The target is a methyltransferase type 12 domain-containing protein from Nocardiaceae.

Target sequence: MTSDTTQAGAAPYSSNLFLNVYDLWVMRLSNSYAWRCNRQNFLDLYNGRIGRRHLEVGPGSGWLLANTDLPADLDLTLTDLSPNSLKHTASRLQIPTTLIEQDVLEPFAEGIEKFDSISLNYVLHCLPGDWSTKAAAFDNLAEKLKPGGVLFGSTVIGVDQRYTLFGKALMTAYNKIGAFGNWHDDLPGLEKALSSRFEQVKVDMIGNVALFVAEDPRATPRI

Starting minibinder sequence: MKQSIRLSMRGGDGEIYMVIVADEDSDDPDDPRYVPYFIIRDSATGEYTLYPSPPIPDDDYREIAEAAGLDPDAPVETIDEVVDRLLR

The predicted pose of the binder on its target:
Amino acid sequence: MTSDTTQAGAAPYSSNLFLNVYDLWVMRLSNSYAWRCNRQNFLDLYNGRIGRRHLEVGPGSGWLLANTDLPADLDLTLTDLSPNSLKHTASRLQIPTTLIEQDVLEPFAEGIEKFDSISLNYVLHCLPGDWSTKAAAFDNLAEKLKPGGVLFGSTVIGVDQRYTLFGKALMTAYNKIGAFGNWHDDLPGLEKALSSRFEQVKVDMIGNVALFVAEDPRATPRI
Amino acid sequence: MKQSIRLSMRGGDGEIYMVIVADEDSDDPDDPRYVPYFIIRDSATGEYTLYPSPPIPDDDYREIAEAAGLDPDAPVETIDEVVDRLLR
């Protein structure tokens, strides 16, 4: 498998109709009945954390941004590997946005200014590899976060978890088609990867989902 | 005449269909229920495996049907009807 983490997730269907229906499937059905972490938990995660200059990594259909309180003077940047996801989210939000086609595992261009807040929501479980590979996302995002800034997000944990029958089937199917790559995503590894890069880290489990908030990026990562 | 919400995804070694069908075990016309399925097709054999979700209430179905551009009051296929059409 190449390091192209979104390739399998975007392959079969890319229309706006597909994205809207898929988003409701994820936000309503998978969250509640597979992972046991309903969509209100993600709204609570976003609430009050979006700063004036915000980077949304992997915005999906844009549902969370469309349903959270946004600053009046928001300077919004969206990143994803899929141009269709970026365009769909921008059209749904109807606010000025900057769109950057970007692999989060690769460094961002030097000319991109730092952000007050960054979300990395439901992206990590789609990335290839283990934490040694995926932590590059944290390195790249920490470098683009202002002092005192916040990184927040979530991921479906793949190790030492008890799944519902539906959740187990979905986990197996998504990993089989390459939509997920979370066979090695354990909670302690996530906590270590974040704590080595941020001064303040909080990680909470709800169902099978780890929700995290990381603040104050370190000048030099600790191993 | 009958409808179902259906999405498909392909990647790696397989193909996934995500469908929502009528719950055949629901007797209450005032509290209709629906069953989301994942249907997984093995690329090598062409065989399908069906994975049901717990039944969902009408409100959840209606939200998804409206987003799909469907009439949420229209009759909904059963899993057998979807399989007969899809798998022929």

All structures and binding effects described here are predicted by computation, not measured in a laboratory.

Relative to the starting design, P36A is predicted to give an equivalent binder. Pro36, on the binder's third strand, rests against target Leu29, whereas alanine meets target Trp25 instead. Elsewhere, binder Met9 and Ile16 lose target Tyr174, and binder Met18 loses target Tyr22. Either small nonpolar residue appears acceptable here, and the starting design is kept.

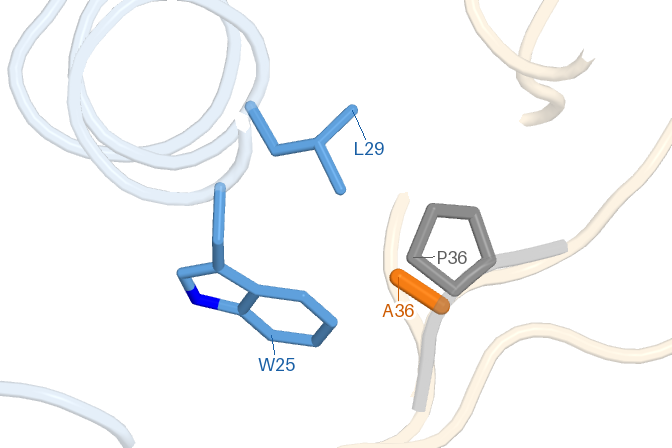
P36A beside target Trp25 and Leu29, with the old side chain in gray, the new one in orange and target residues in blue. In every panel, a dashed line is a polar contact in that particular model; the text follows the consensus of the predictions, so the two can differ.

Predicted affinity after S53N falls below that of the starting design. Ser53 lies in a binder loop against the ring of target Phe166. Asparagine is larger and may be harder to accommodate there, but this candidate cannot be placed reliably on the target, so the explanation is tentative. Serine stays.

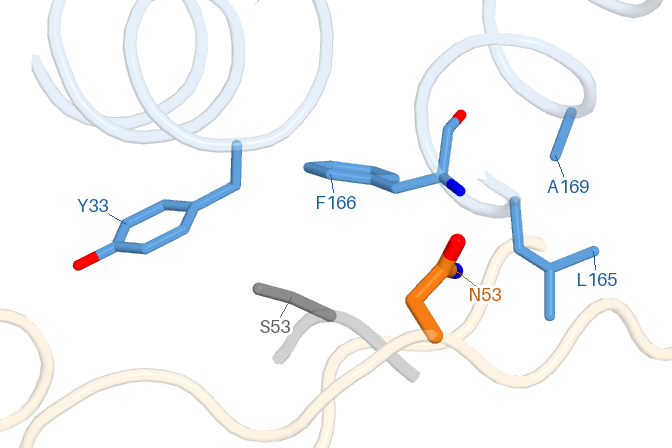
S53N with target Tyr33, Leu165, Phe166 and Ala169.

Carrying G11A/S53G/D60E, the binder is expected to bind much like the starting design. On its first strand, Ala11 packs against target Ile177, which glycine only grazed, while Gly53 gives up most of serine's contact with target Phe166. In the binder's first helix, Glu60 keeps the salt bridge to target Arg28 but loses the packing that aspartate also provided. Gains and losses may offset one another, though the individual effects cannot be separated. None of these mutations is retained.

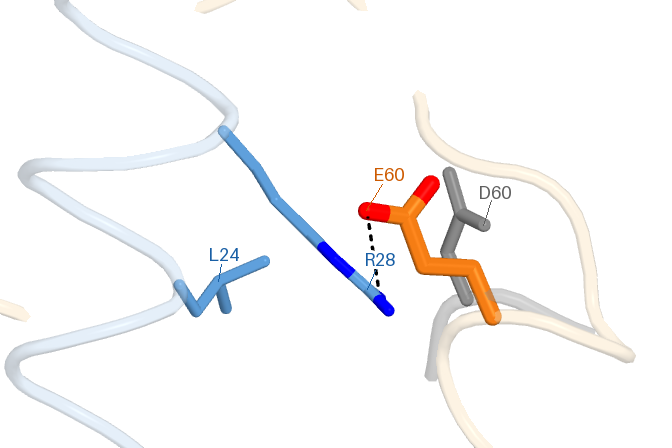
D60E near target Leu24 and Arg28, with the old binder laid onto the new pose.

With F38N in place, the target is predicted to be engaged far better than by the starting design. Phe38, on the binder's third strand, lies against target Phe166, Leu170 and Tyr174. Asparagine keeps the first two, exchanges Tyr174 for Ala169, and forms a hydrogen bond to the backbone of Phe166. Around it, binder Pro36 gains target Phe166, binder Tyr51 gains target Leu165, and binder Ser53 gains target Tyr33, although binder Ile16 loses target Ile177.

A polar group can suit a hydrophobic surface when it finds a hydrogen-bonding partner, and the smaller side chain may also let its neighbours settle closer. This candidate becomes the best design so far.

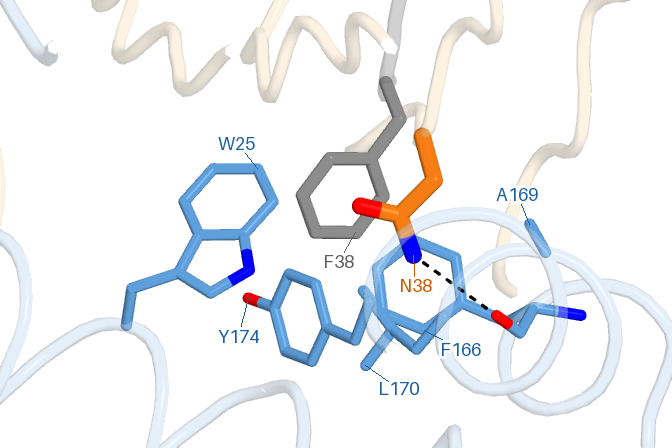
F38N among target Trp25, Phe166, Ala169, Leu170 and Tyr174.

Consider G69P, which is predicted to hurt binding severely. Gly69 sits in a binder loop with no lasting target contact, and proline only brushes target Leu17. The pose shifts, however: binder Asp13 gains a backbone-to-backbone hydrogen bond with target Ile177, while binder Met9, Ile16 and Pro36 lose target Tyr174, Ala173 and Phe166, respectively. The loop may need a backbone shape that glycine allows and proline forbids. Glycine is kept.

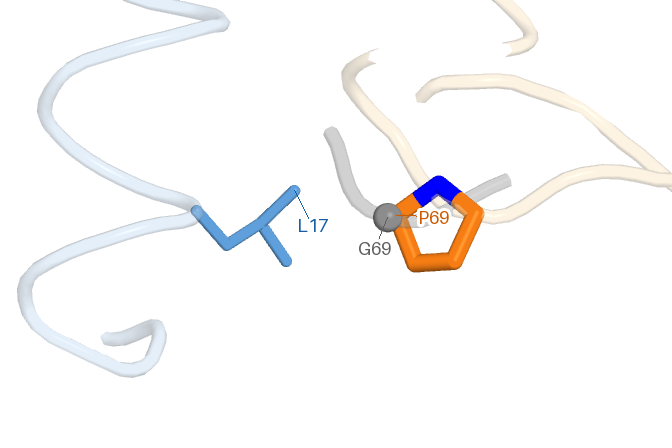
G69P beside target Leu17.

Relative to the best design so far, R6K yields a poorer predicted binder. Arg6, on the binder's first strand, only skims target Thr6, and lysine makes similarly faint contact with target Asp4, Thr5 and Thr6. Binder Asp42 gains a salt bridge to target Lys176, but target Phe166 loses both its hydrogen bond from binder Asn38 and its packing with binder Pro36. These indirect losses may matter, since the local contacts do not explain why a swap that preserves charge should be costly. The candidate is set aside.

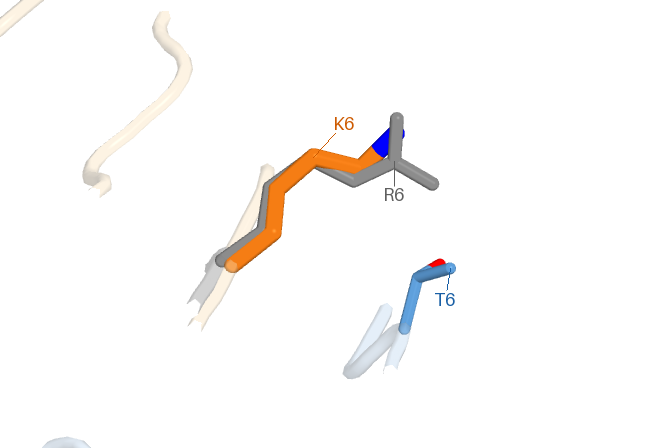
R6K beside target Thr6.

Computed affinity after I56M stands far below that of the best design so far. From a binder loop, Ile56 touches both Leu29 and Tyr33 of the target, while methionine holds only Leu29. The binder also loses its Asn38 hydrogen bond and the contact of its Tyr51 with target Leu165. Although both residues are hydrophobic, branched isoleucine probably fits this spot better than a long, flexible chain, and it stays.

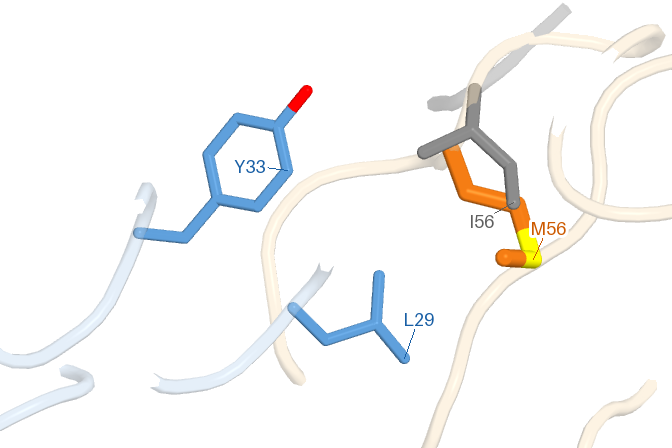
I56M with target Leu29 and Tyr33.

Carrying R6P, the binder is predicted to bind far worse than the best design so far. A glancing contact with target Thr6 gives way to equally light ones with target Ala10 and Tyr13. As with lysine, binder Asn38 loses its hydrogen bond and binder Pro36 leaves target Phe166. Proline also lacks the backbone NH used in strand pairing, so distortion of the first strand could explain the larger penalty. The mutation is discarded.

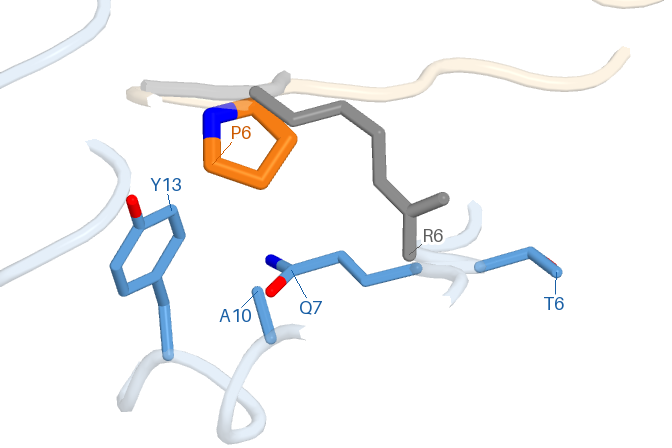
R6P with target Thr6, Gln7, Ala10 and Tyr13.

With P54Y in place, modelled engagement of the target is far weaker than for the best design so far. Pro54, in a binder loop, lies against target Tyr33, a common pairing of proline with an aromatic ring. Tyrosine finds no stable contact. Binder Asp60 gains a hydrogen bond to target Tyr33, but the one from binder Asn38 disappears. Proline plausibly supplies both packing and loop shape, and it is retained.

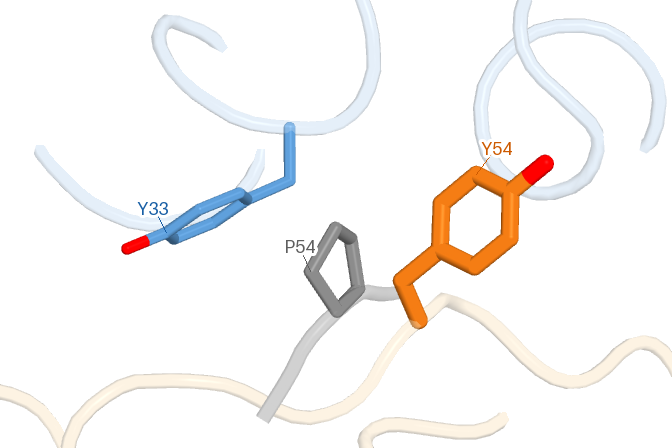
P54Y beside target Tyr33.

The next candidate, E15Y, greatly hurts predicted binding. Glu15, on the binder's second strand, only just reaches target Ile177, and tyrosine has no consistent partner. Binder Met9, Ile16 and Pro36 lose the same contacts as with G69P, despite new ones around target Ile177 and Trp25. The contacts at position 15 do not explain so large an effect. Glutamate stays.

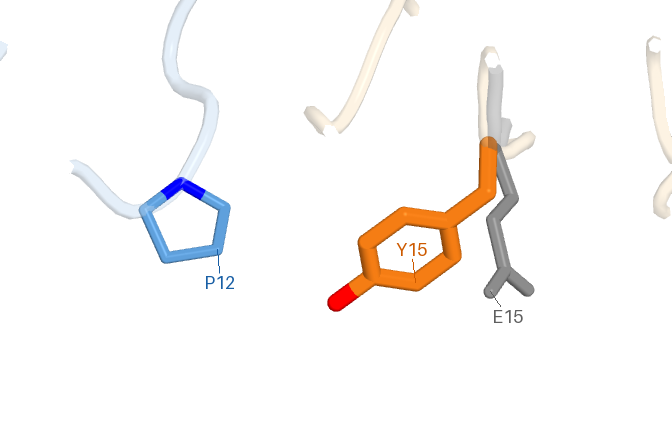
E15Y near target Pro12, with the old binder laid onto the new pose.

Relative to the best design so far, R10Q is predicted to make a far poorer binder. Arg10, on the binder's first strand, lightly touches target Thr2 and Ile177, and neutral glutamine holds neither. Binder Asn38 now hydrogen-bonds to target Tyr174 instead of the Phe166 backbone, while binder Met9 and Ile16 lose target Tyr174 and Ala173, respectively. The harm may therefore come from rearrangement elsewhere in the interface. Glutamine is not adopted.

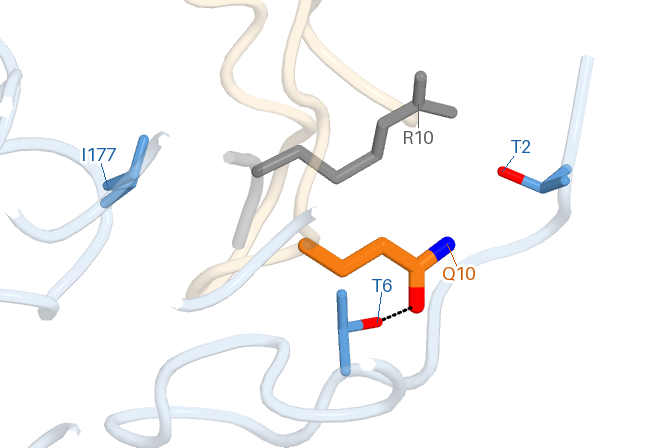
R10Q with target Thr2, Thr6 and Ile177.

Predicted affinity after R6K/R10H/P36A stands above that of the best design so far. Binder Lys6 has no persistent target contact, and binder His10 keeps only a light touch on target Ile177. Binder Ala36 retains target Phe166 while exchanging Leu29 for Trp25. Binder Asp60 gains packing against target Arg28, and the binder's Asn38 hydrogen bond survives.

R6K alone was unfavourable, P36A was neutral in the starting design, and R10H has not been tried alone. The gain can thus be assigned only to the combination, which joins F38N in the new best design so far.

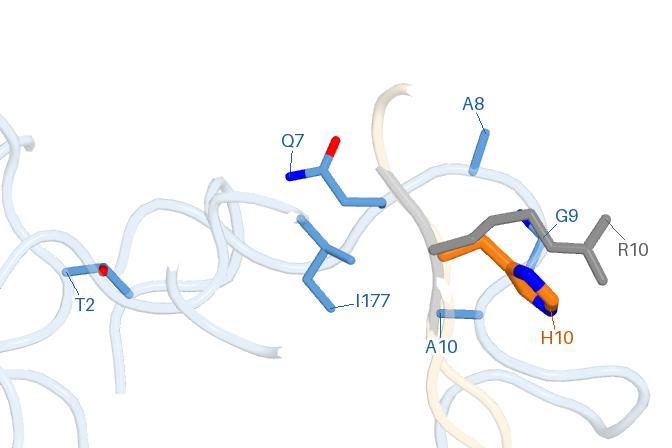
R10H with target Thr2, Gln7, Ala8, Gly9, Ala10 and Ile177.

Carrying N38F, the binder is expected to bind far worse than the best design so far. The restored ring contacts target Ala169, Leu170, Ala173 and Tyr174, but it cannot hydrogen-bond to the Phe166 backbone, and binder Tyr51 loses target Leu165. This reversal supports the inference that a small, well-placed amide is worth more here than hydrophobic bulk. Asparagine is kept.

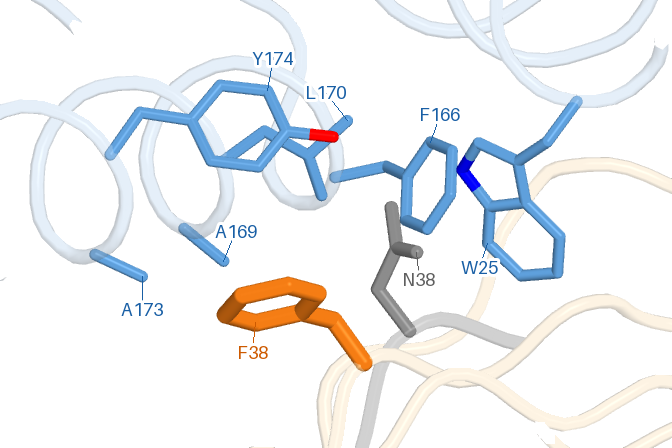
N38F among target Trp25, Phe166, Ala169, Leu170, Ala173 and Tyr174.

With Y51F/S53L/A68L in place, the target is predicted to be engaged far less well than by the best design so far. Beforehand, Tyr51 on the binder's fourth strand covers target Leu165 and Ala169, binder Ser53 meets target Tyr33 and Phe166, and Ala68 in the binder's first helix grazes target Leu17 and Val21. The more hydrophobic candidate has no reliable pose, so its contacts are unknown. Crowding at position 53 would agree with the S53N result, but no single mutation can be blamed. All are dropped.

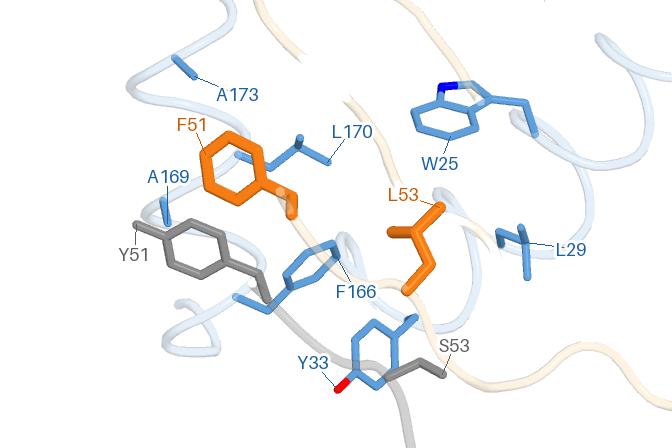
Y51F/S53L with target Trp25, Leu29, Tyr33, Phe166, Ala169, Leu170 and Ala173.

Now take G14I, which leaves predicted binding essentially unchanged. On the binder's second strand, isoleucine packs against target Lys176 and Ile177, which glycine scarcely reached. The pose shifts, and binder Lys6 gains a salt bridge to target Asp4. Binder Leu7 trades target Phe18 and Tyr22 for Leu24, and binder Met9 trades target Ile177 for Trp25. The new contacts seem merely to replace the old, and the mutation is not carried forward.

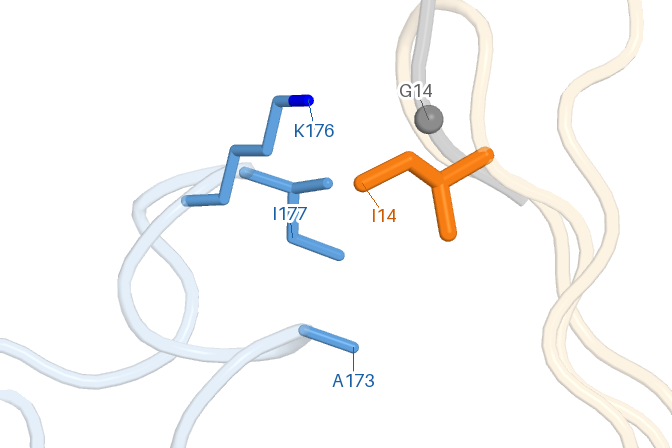
G14I with target Ala173, Lys176 and Ile177.

The best design overall carries R6K/R10H/P36A/F38N. It is predicted to bind far better than the starting design, and its interface is modelled with confidence.

Final sequence: MKQSIKLSMHGGDGEIYMVIVADEDSDDPDDPRYVAYNIIRDSATGEYTLYPSPPIPDDDYREIAEAAGLDPDAPVETIDEVVDRLLR

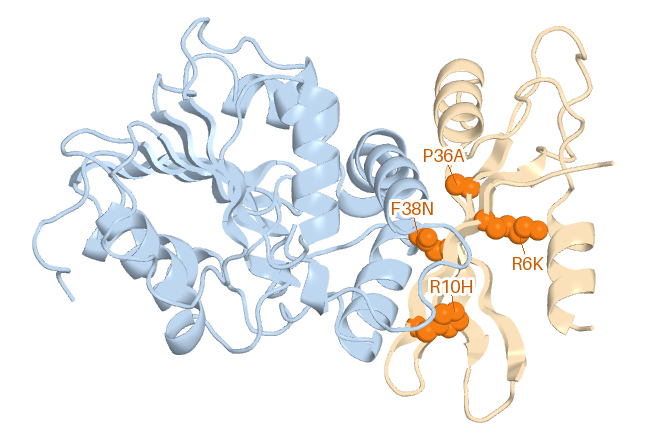
The final complex, with the target in pale blue, the binder in pale orange and the side chains that differ from the start as orange spheres.

The predictions favour a binder that lays a mostly nonpolar sheet across the target's helices. Binder Leu7, Met9, Ile16, Met18, Ile20 and Ile40 supply hydrophobic side chains that together cover target Phe18, Val21, Tyr22, Trp25, Leu29, Ala169, Ala173, Tyr174 and Ile177, although none was varied. The clearest preference is for asparagine over phenylalanine at binder position 38, where it hydrogen-bonds to the target Phe166 backbone. Nearby, the binder's small Ala36 fits target Trp25 and Phe166, and its aromatic Tyr51 covers target Leu165 and Ala169.

In the binder loop facing target Leu29, Tyr33 and Phe166, the predictions favour a small residue at 53, proline at 54 and branched isoleucine at 56. The binder's helix adds acidic Asp60 and Glu63 opposite target Arg28, and hydrophobic Ile64 against target Leu24 and Leu29.

The computed results argue against larger side chains at binder positions 53 and 54, proline at 6 or 69, glutamine at 10 and tyrosine at 15. They also suggest that residues making little contact can still matter greatly, and that a mutation unfavourable alone can be part of a favourable combination.